# Shaping a nanobody against a bacterial toxin

The target is a bacterial toxin: MAKVIFRQEAINDLNDIWTYTYEKWSEKQADTYYATIKITCSGIGENPTIGKEYHGINRKLLGLTSGKHIIFYQQISNERIEIVRILHERMDLENQITY

The starting nanobody, numbered sequentially along its chain: QVQLQESGGGLVQPGGSLRLSCAASGFTFSSYIMYWVRQAPGEGREWVSVITPAGGSSYYADSVKGRFTIARDNVKNTLYLLMDSLKSDDTAVYYCAAGTLNKADIDDFDHWGQGTQVTVSS

Here is the predicted structure of the unmutated complex.
Amino acid sequence: MAKVIFRQEAINDLNDIWTYTYEKWSEKQADTYYATIKITCSGIGENPTIGKEYHGINRKLLGLTSGKHIIFYQQISNERIEIVRILHERMDLENQITY
Amino acid sequence: QVQLQESGGGLVQPGGSLRLSCAASGFTFSSYIMYWVRQAPGEGREWVSVITPAGGSSYYADSVKGRFTIARDNVKNTLYLLMDSLKSDDTAVYYCAAGTLNKADIDDFDHWGQGTQVTVSS
């Protein structure tokens, strides 16, 4: 089981998702979606190979869809996973992800 | 055949405790994110708690944090919700639900139980 850490950009992404969902629908929907994304991130630590590769961006970068968003992560070591970004599936992914 | 069967609901006084169980069969329980969701009369569904497939992490809605505990036993294929310090606002039908990692949307859970009633009143 790998420990999951969040890059600051991913923390910011998650907070932005909560805020957008709250403004668009409701606090209950925002809390649920936030929790679902967070638990999915934690679950990556239990199965780090579950995501698909994003070769056009980074050969080590994996992505896992959660709702309307893609959780981008990379395995730093056998014991550590870094959540890099959490981006809407329609964003220009190449311009949003930095190493 | 996939089944999720909740039990342990009932009538309890404010401040009391209950333990809910959800027995799973017909699917690989240990591969699923498991959820507790509740629905009070005349209201929409409210997310209560969630736990990872191996049980390594769990999260709670603010309304129940510090009072409820989610747990799972992947040997017995059973999900639990330990409820302490119950309040009248906790009165609802409680459902367990299962989702996979790549289907972790509130409206897209793969399997749902039939629910167990929890009533908190004096």

Every structure and binding outcome here is a prediction drawn from a modelled interface, not a measurement.

## CDR3 and the surface around the toxin's Trp25

The first trial makes the replacements L101F+K103P in the nanobody's CDR3 loop. The starting design has no reliable placement on the toxin, so Leu101 and Lys103 have no contacts to describe. Predicted affinity rises sharply, and this becomes the working design.

Phe101 now lies against the toxin's Gln29, Thr32, Tyr33 and Thr36. Pro103 nestles among the toxin's Thr21, Trp25 and Tyr33 and makes a backbone hydrogen bond to Gln29. An aromatic ring probably covers this helical surface well, while proline stiffens the loop and suits its aromatic neighbours. The two replacements share the credit.

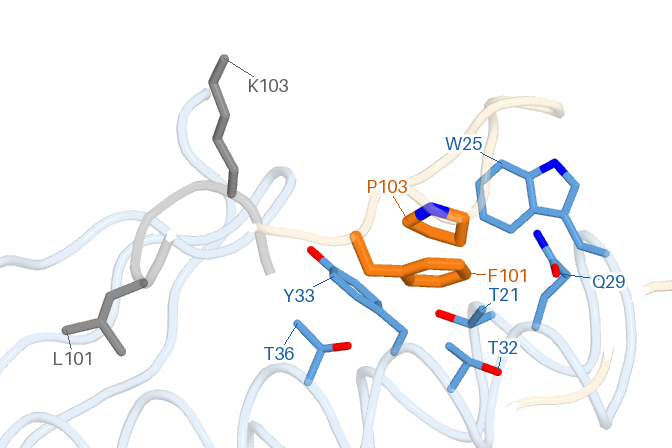
L101F+K103P near toxin Trp25, Gln29 and Tyr33, with the old binder laid onto the new pose, old side chains gray, new ones orange and target residues blue. Only one of the repeated predictions is pictured each time, with dashes for its possible hydrogen bonds; some don't hold up in repeat predictions, and the text doesn't count them.

Next comes N102D+A104K. Asn102 grazes the toxin's Lys68, and Ala104 rests against its Trp25. Computed binding goes down, so the working design stays. Both new residues keep those partners, but Pro103 loses the toxin's Thr21. A long, charged lysine beside the tryptophan may nudge the loop out of place.

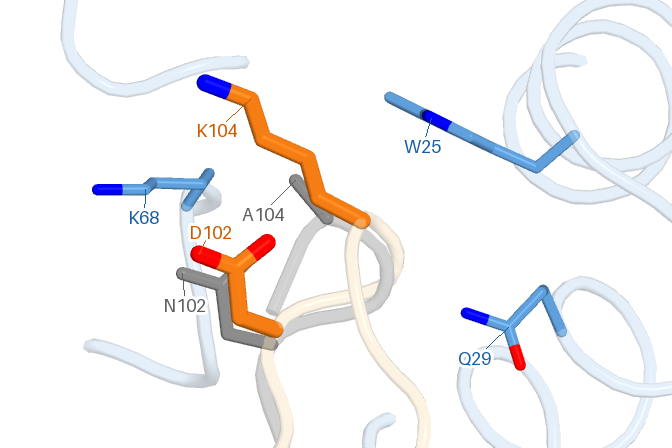
N102D+A104K with toxin Trp25, Gln29 and Lys68.

A104K+D105S+I106V changes the same alanine along with Asp105 and Ile106, neither of which touches the toxin consistently. The combination is predicted to be very harmful, and no dependable binding position remains. Lysine may fit poorly, or Ile106 may help support the loop's shape.

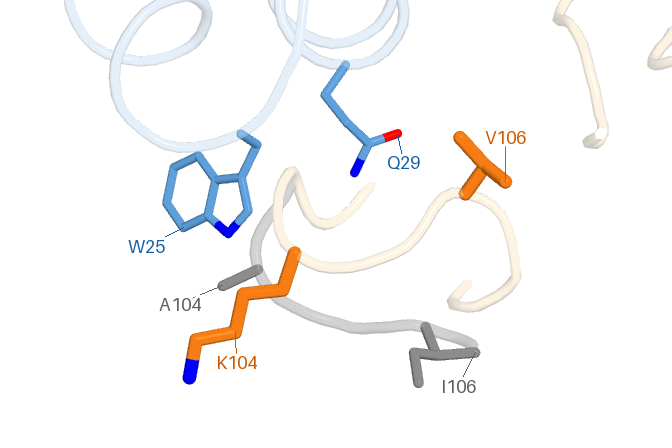
A104K and I106V with toxin Trp25 and Gln29.

## CDR2 at the toxin's Glu46, CDR3 at its Gly67

In A54S+T100N, the CDR2 residue Ala54 starts out touching the toxin's Glu46 and bonding to it through the backbone, while Thr100 hydrogen-bonds to the backbone of toxin Gly67. Predicted affinity falls steeply.

Both bonds survive, and Ser54 adds another to Glu46. Elsewhere, however, the nanobody's framework Glu43 loses its salt bridge to toxin Lys28, and Pro103 leaves toxin Thr21. A local gain may come at the cost of shifting the whole nanobody.

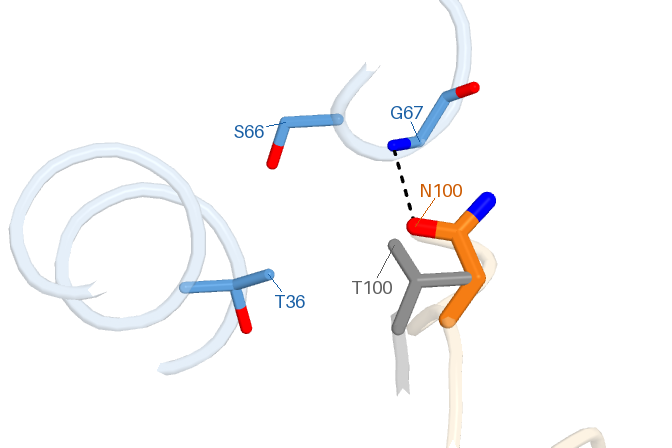
T100N beside toxin Thr36, Ser66 and Gly67.

I51L+A54N+F101H alters Ile51, which brushes the toxin's Ile39, plus Ala54 at toxin Glu46 and Phe101 on the helix around toxin Tyr33. Computed binding goes far down, and the nanobody has no clear placement. Histidine is smaller and more polar than phenylalanine and may cover the helix poorly, though the CDR2 replacements could also contribute.

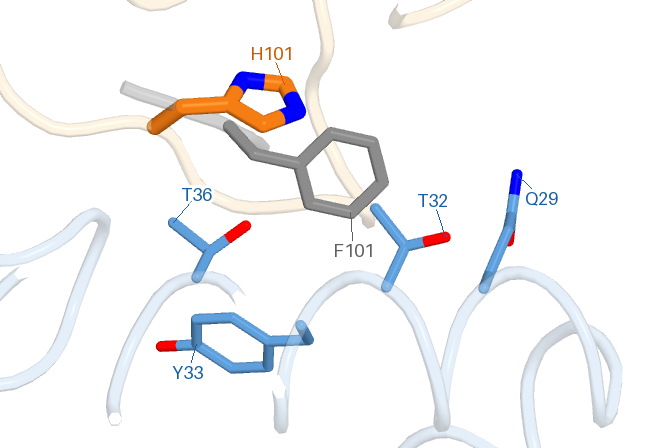
F101H with toxin Gln29, Thr32, Tyr33 and Thr36.

T100R+P103N+A104R replaces the threonine bonded to toxin Gly67 and the proline and alanine that meet toxin Trp25. The set is predicted to be strongly harmful, leaving no trustworthy complex. Removing proline probably loosens the loop, just as two bulky, positive arginines need room.

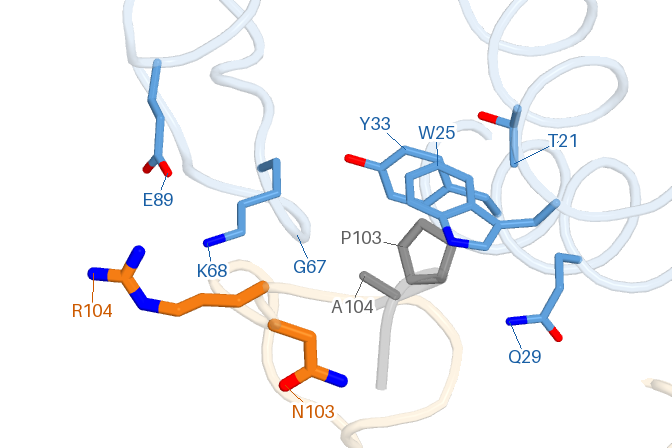
P103N and A104R, laid onto the earlier design's pose, near toxin Trp25, Tyr33 and Lys68.

With I51M+T100L+A104W, the contacts in play are Ile51's light touch on toxin Ile39, Thr100's bond to toxin Gly67 and Ala104's contact with toxin Trp25. Predicted affinity falls a long way, and the binding position becomes uncertain. Leucine cannot make a side-chain hydrogen bond, and tryptophan may be too large for the alanine's space.

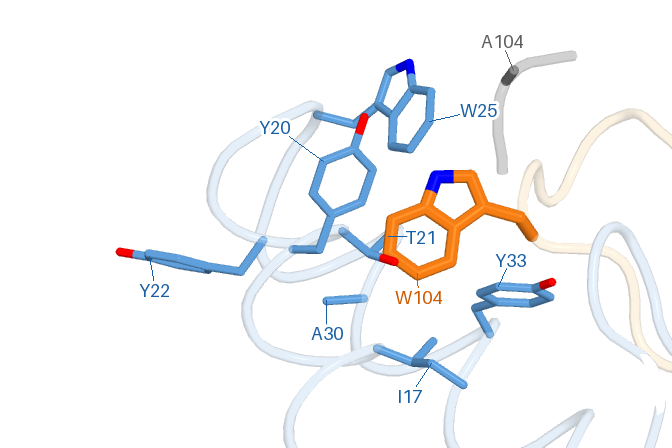
A104W, laid onto the earlier design's pose, among toxin Tyr20, Thr21, Trp25 and Tyr33.

S57F+N102Y puts aromatic rings at two peripheral positions. Ser57 skims the toxin's Ile39, Ser42 and Glu46, and Asn102 just reaches its Lys68. Computed binding drops heavily, with no settled arrangement to inspect. Those light contacts do not explain the loss, though they need not mean there is room for a ring.

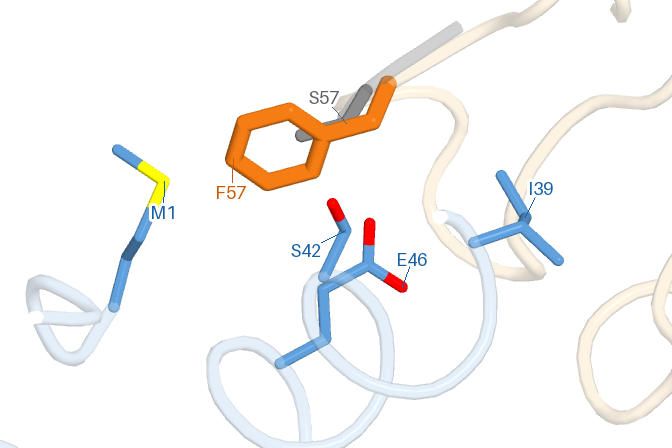
S57F near toxin Met1, Ile39, Ser42 and Glu46.

The next trial is P53R+T100N+F101L. Pro53 sits at the edge of toxin Glu46, Thr100 bonds to toxin Gly67, and Phe101 covers the helix around toxin Tyr33. Predicted affinity falls sharply, and the nanobody cannot be placed reliably. Returning to leucine gives up the aromatic surface, while losing proline may relax the CDR2 turn.

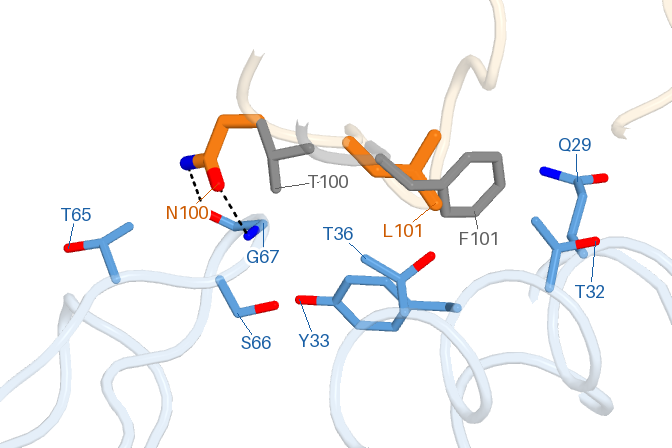
F101L and T100N with toxin Tyr33, Thr36 and Gly67.

T52S+F101L pairs that same replacement of Phe101 with one at Thr52, which contacts the toxin's Ile39, Ser42 and Gly43 and hydrogen-bonds to its Glu46. The pair is predicted to be very harmful, and no convincing complex emerges. Both changes look conservative, but each trims nonpolar surface from a well-connected residue, plausibly weakening both loops at once.

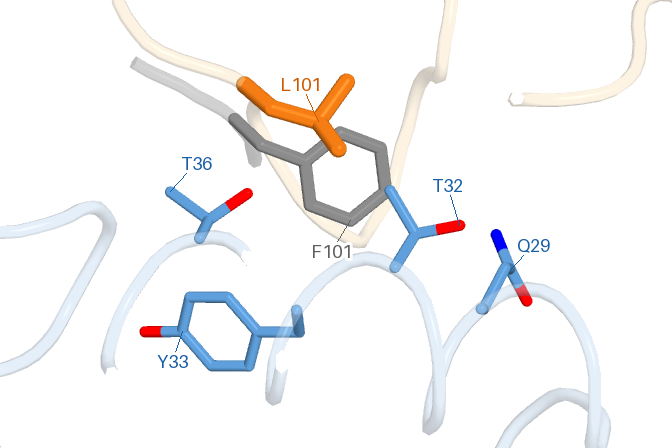
F101L against toxin Gln29, Thr32, Tyr33 and Thr36.

T100N+N102D+D105S stays within CDR3, where Thr100 bonds to toxin Gly67, Asn102 grazes toxin Lys68 and Asp105 has no lasting partner. Computed binding goes up, and all three replacements enter the working design.

Asn100 keeps the hydrogen bond and now also rests against Gly67. Asp102 lightly touches the toxin's Gln29 and Lys68, while Ser105 stays without a steady contact. A closer fit at the glycine and a negative charge near the lysine may help, although no salt bridge appears there. Each replacement has already featured in a losing trial, so the accompanying changes evidently matter.

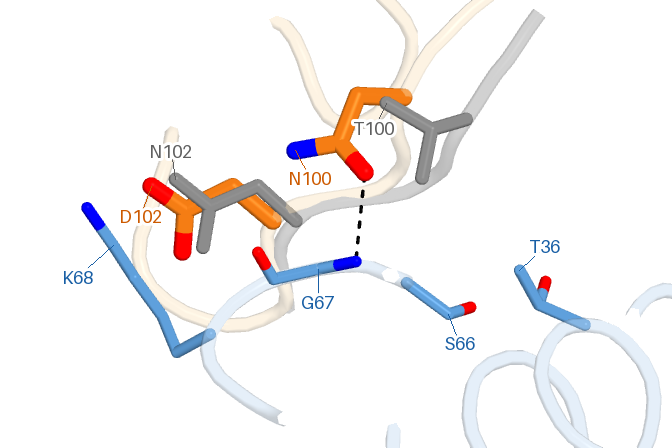
T100N and N102D with toxin Ser66, Gly67 and Lys68.

## The helix around the toxin's Ile39

G55R+S58I enlarges two CDR2 residues with only faint contacts, Gly55 to toxin Glu46 and Ser58 to toxin Ile39. Against the new working design, predicted affinity falls steeply, and the placement is no longer dependable. Glycine allows backbone angles that other residues resist, and this turn may need them.

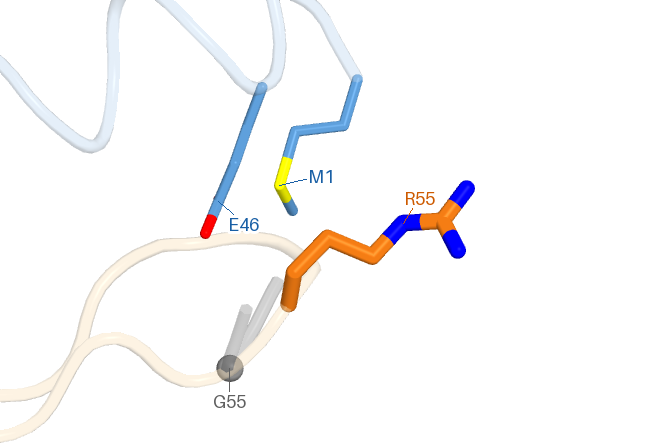
G55R near toxin Met1 and Glu46.

V50I+D102E+F109L keeps each residue's broad chemistry. Val50 leans on the toxin's Ile39, Asp102 brushes its Gln29 and Lys68, and Phe109 meets its Thr32. The trio is predicted to be strongly harmful, with no well-defined complex left. Extra bulk at position 50 or the lost ring at 109 could spoil a close fit.

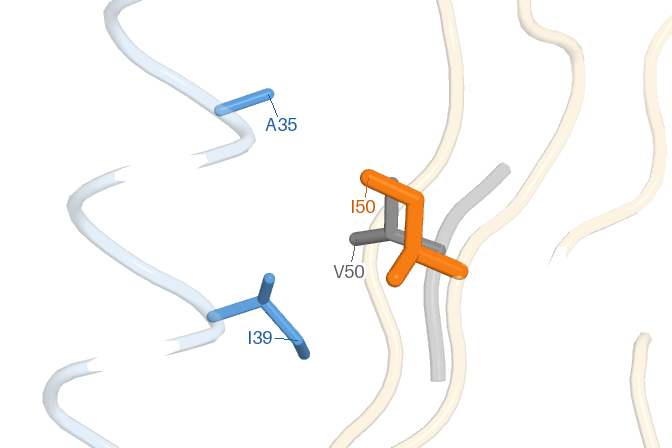
V50I beside toxin Ala35 and Ile39.

## The CDR3 tip and the toxin's Tyr33

F101L+A104K changes Phe101, now against toxin Thr32, Tyr33 and Thr36, and Ala104, against toxin Trp25. Computed binding goes down by a wide margin.

Leu101 keeps the threonines but misses Tyr33. Lys104 holds Trp25 and gains a backbone hydrogen bond to toxin Gln29, while Pro103 and Ile106 pick up toxin Lys68 and Thr32, respectively. However, the nanobody's Tyr35, Glu43 and Phe109 lose their respective toxin partners Thr36, Lys28 and Thr32. The interface seems to rearrange into a poorer fit.

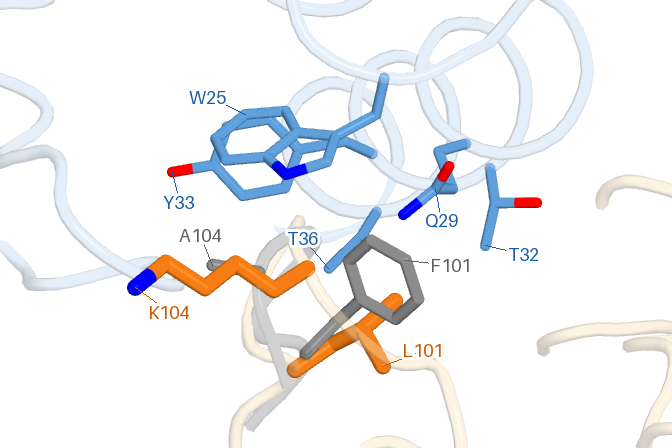
F101L+A104K with toxin Trp25, Gln29, Thr32 and Tyr33.

In P103M+A104K, the outgoing proline touches toxin Thr21, Trp25 and Tyr33 and bonds to Gln29, and the alanine again adjoins Trp25. The fall in predicted affinity is large.

Met103 retains only Tyr33, while Lys104 stays on Trp25. The nanobody's Tyr35 gains a hydrogen bond to toxin Thr36, but the framework salt bridge, Asn100's bond to toxin Gly67 and Phe109's contact with toxin Thr32 all disappear. This suggests that the compact, rigid tip helps position the rest of the loop.

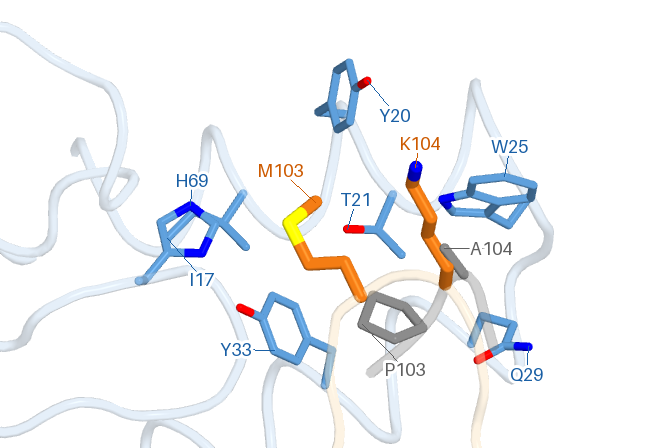
P103M+A104K among toxin Thr21, Trp25, Gln29 and Tyr33.

## The CDR2 turn and CDR3 along the helix

A54G+N100G+F101L shrinks Ala54 at toxin Glu46, Asn100 at toxin Gly67 and Phe101 at toxin Tyr33. It is predicted to be very harmful, and the nanobody finds no clear position. The glycines remove side chains and add flexibility, which may compound the loss of the ring.

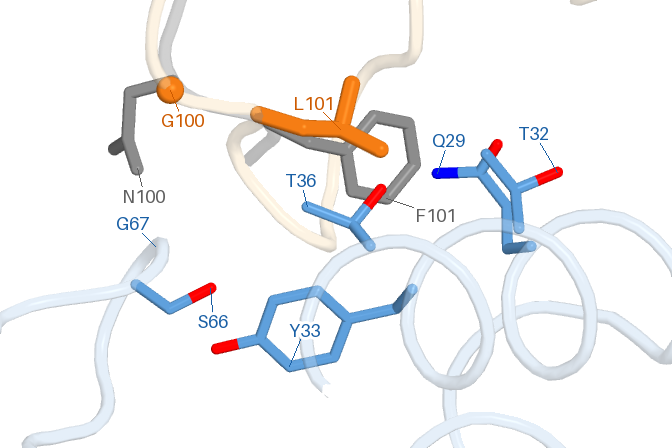
F101L and N100G with toxin Tyr33, Thr36 and Gly67.

A54R+G55V is confined to CDR2, where Ala54 bonds through its backbone to toxin Glu46 and Gly55 lightly touches it. Computed binding goes far down, leaving no reliable complex. Arginine might be expected to attract the glutamate, but the shape of this small turn probably matters more.

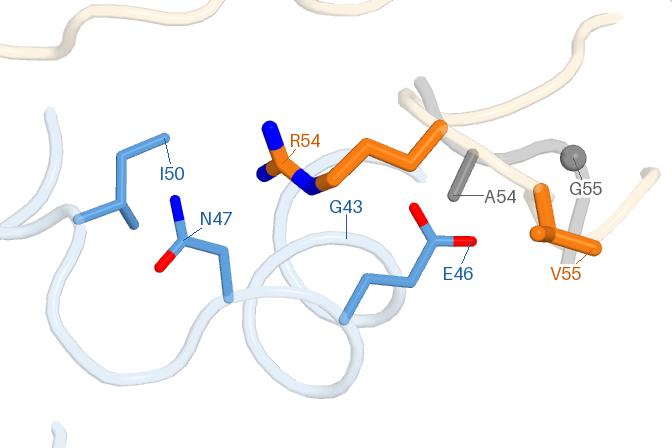
A54R+G55V, laid onto the earlier design's pose, near toxin Gly43, Glu46 and Asn47.

T52K+A54H+F101Y replaces Thr52 and Ala54, both bonded to toxin Glu46, and adds a hydroxyl to the ring lying against toxin Thr32, Tyr33 and Thr36. Predicted affinity falls greatly, and the placement is unresolved. Crowding in CDR2 is a plausible cause, so tyrosine cannot be judged on its own.

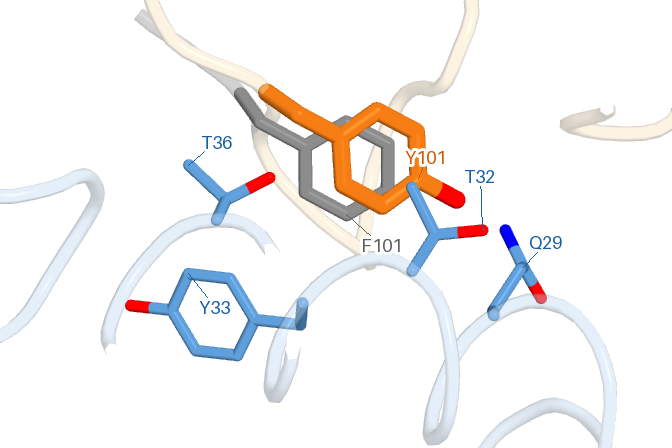
F101Y with toxin Gln29, Thr32, Tyr33 and Thr36.

P53R+F101L+P103V changes Pro53 beside toxin Glu46, along with Phe101 and Pro103, which both meet toxin Tyr33. The combination is predicted to be highly harmful, with no dependable contacts to read. Losing two prolines and an aromatic ring probably costs both loop rigidity and surface fit.

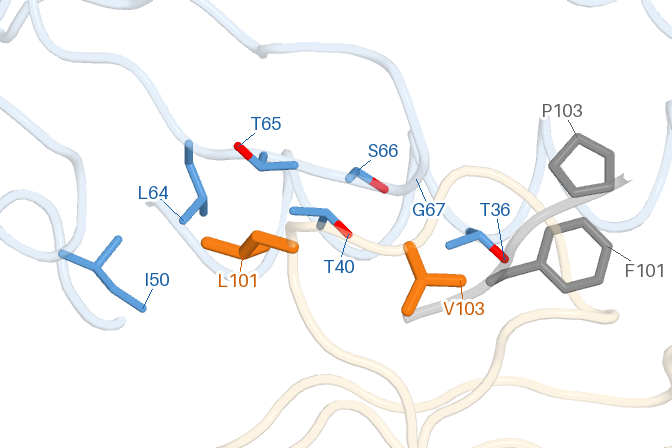
F101L and P103V, laid onto the earlier design's pose, near toxin Thr36, Thr40 and Gly67.

## The whole interface

The best design overall carries T100N+L101F+N102D+K103P+D105S: QVQLQESGGGLVQPGGSLRLSCAASGFTFSSYIMYWVRQAPGEGREWVSVITPAGGSSYYADSVKGRFTIARDNVKNTLYLLMDSLKSDDTAVYYCAAGNFDPASIDDFDHWGQGTQVTVSS

Its predicted affinity is far above the starting design's, and its interface is modelled with moderate confidence.

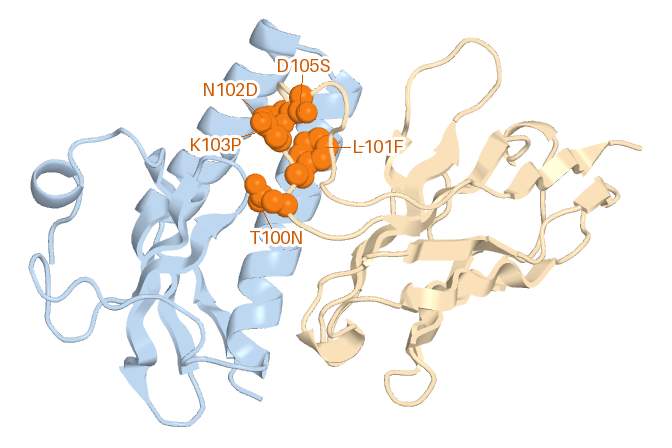
The final complex, with the toxin pale blue, the nanobody pale orange and side chains that differ from the start as orange spheres.

In CDR3, the predictions favor phenylalanine at 101 against the toxin's Thr32, Tyr33 and Thr36, a rigid proline at 103 against its Thr21, Trp25 and Tyr33, and a small alanine at 104 beside Trp25. Position 100 suits a modest polar side chain that can bond to the backbone of toxin Gly67, with asparagine doing best alongside Asp102 and Ser105.

In CDR2, they favor keeping a compact turn, with Thr52 and the backbones of Ala54 and Gly56 bonding to toxin Glu46. The nanobody's Ile33, Val50 and Tyr59 supply nonpolar surface around toxin Ile39. Its aromatic Tyr35, Trp47 and Phe109 cover the helix near toxin Thr32 and Thr36, and its acidic Glu43 pairs with toxin Lys28.

Every trial combines replacements, so preferences at single positions remain inferences. Still, the predictions weigh against adding bulk to the CDR2 turn, putting long or large side chains at 104, and giving up Phe101 or Pro103. They favor preserving the fit of both loops and the framework together over gaining an extra local hydrogen bond.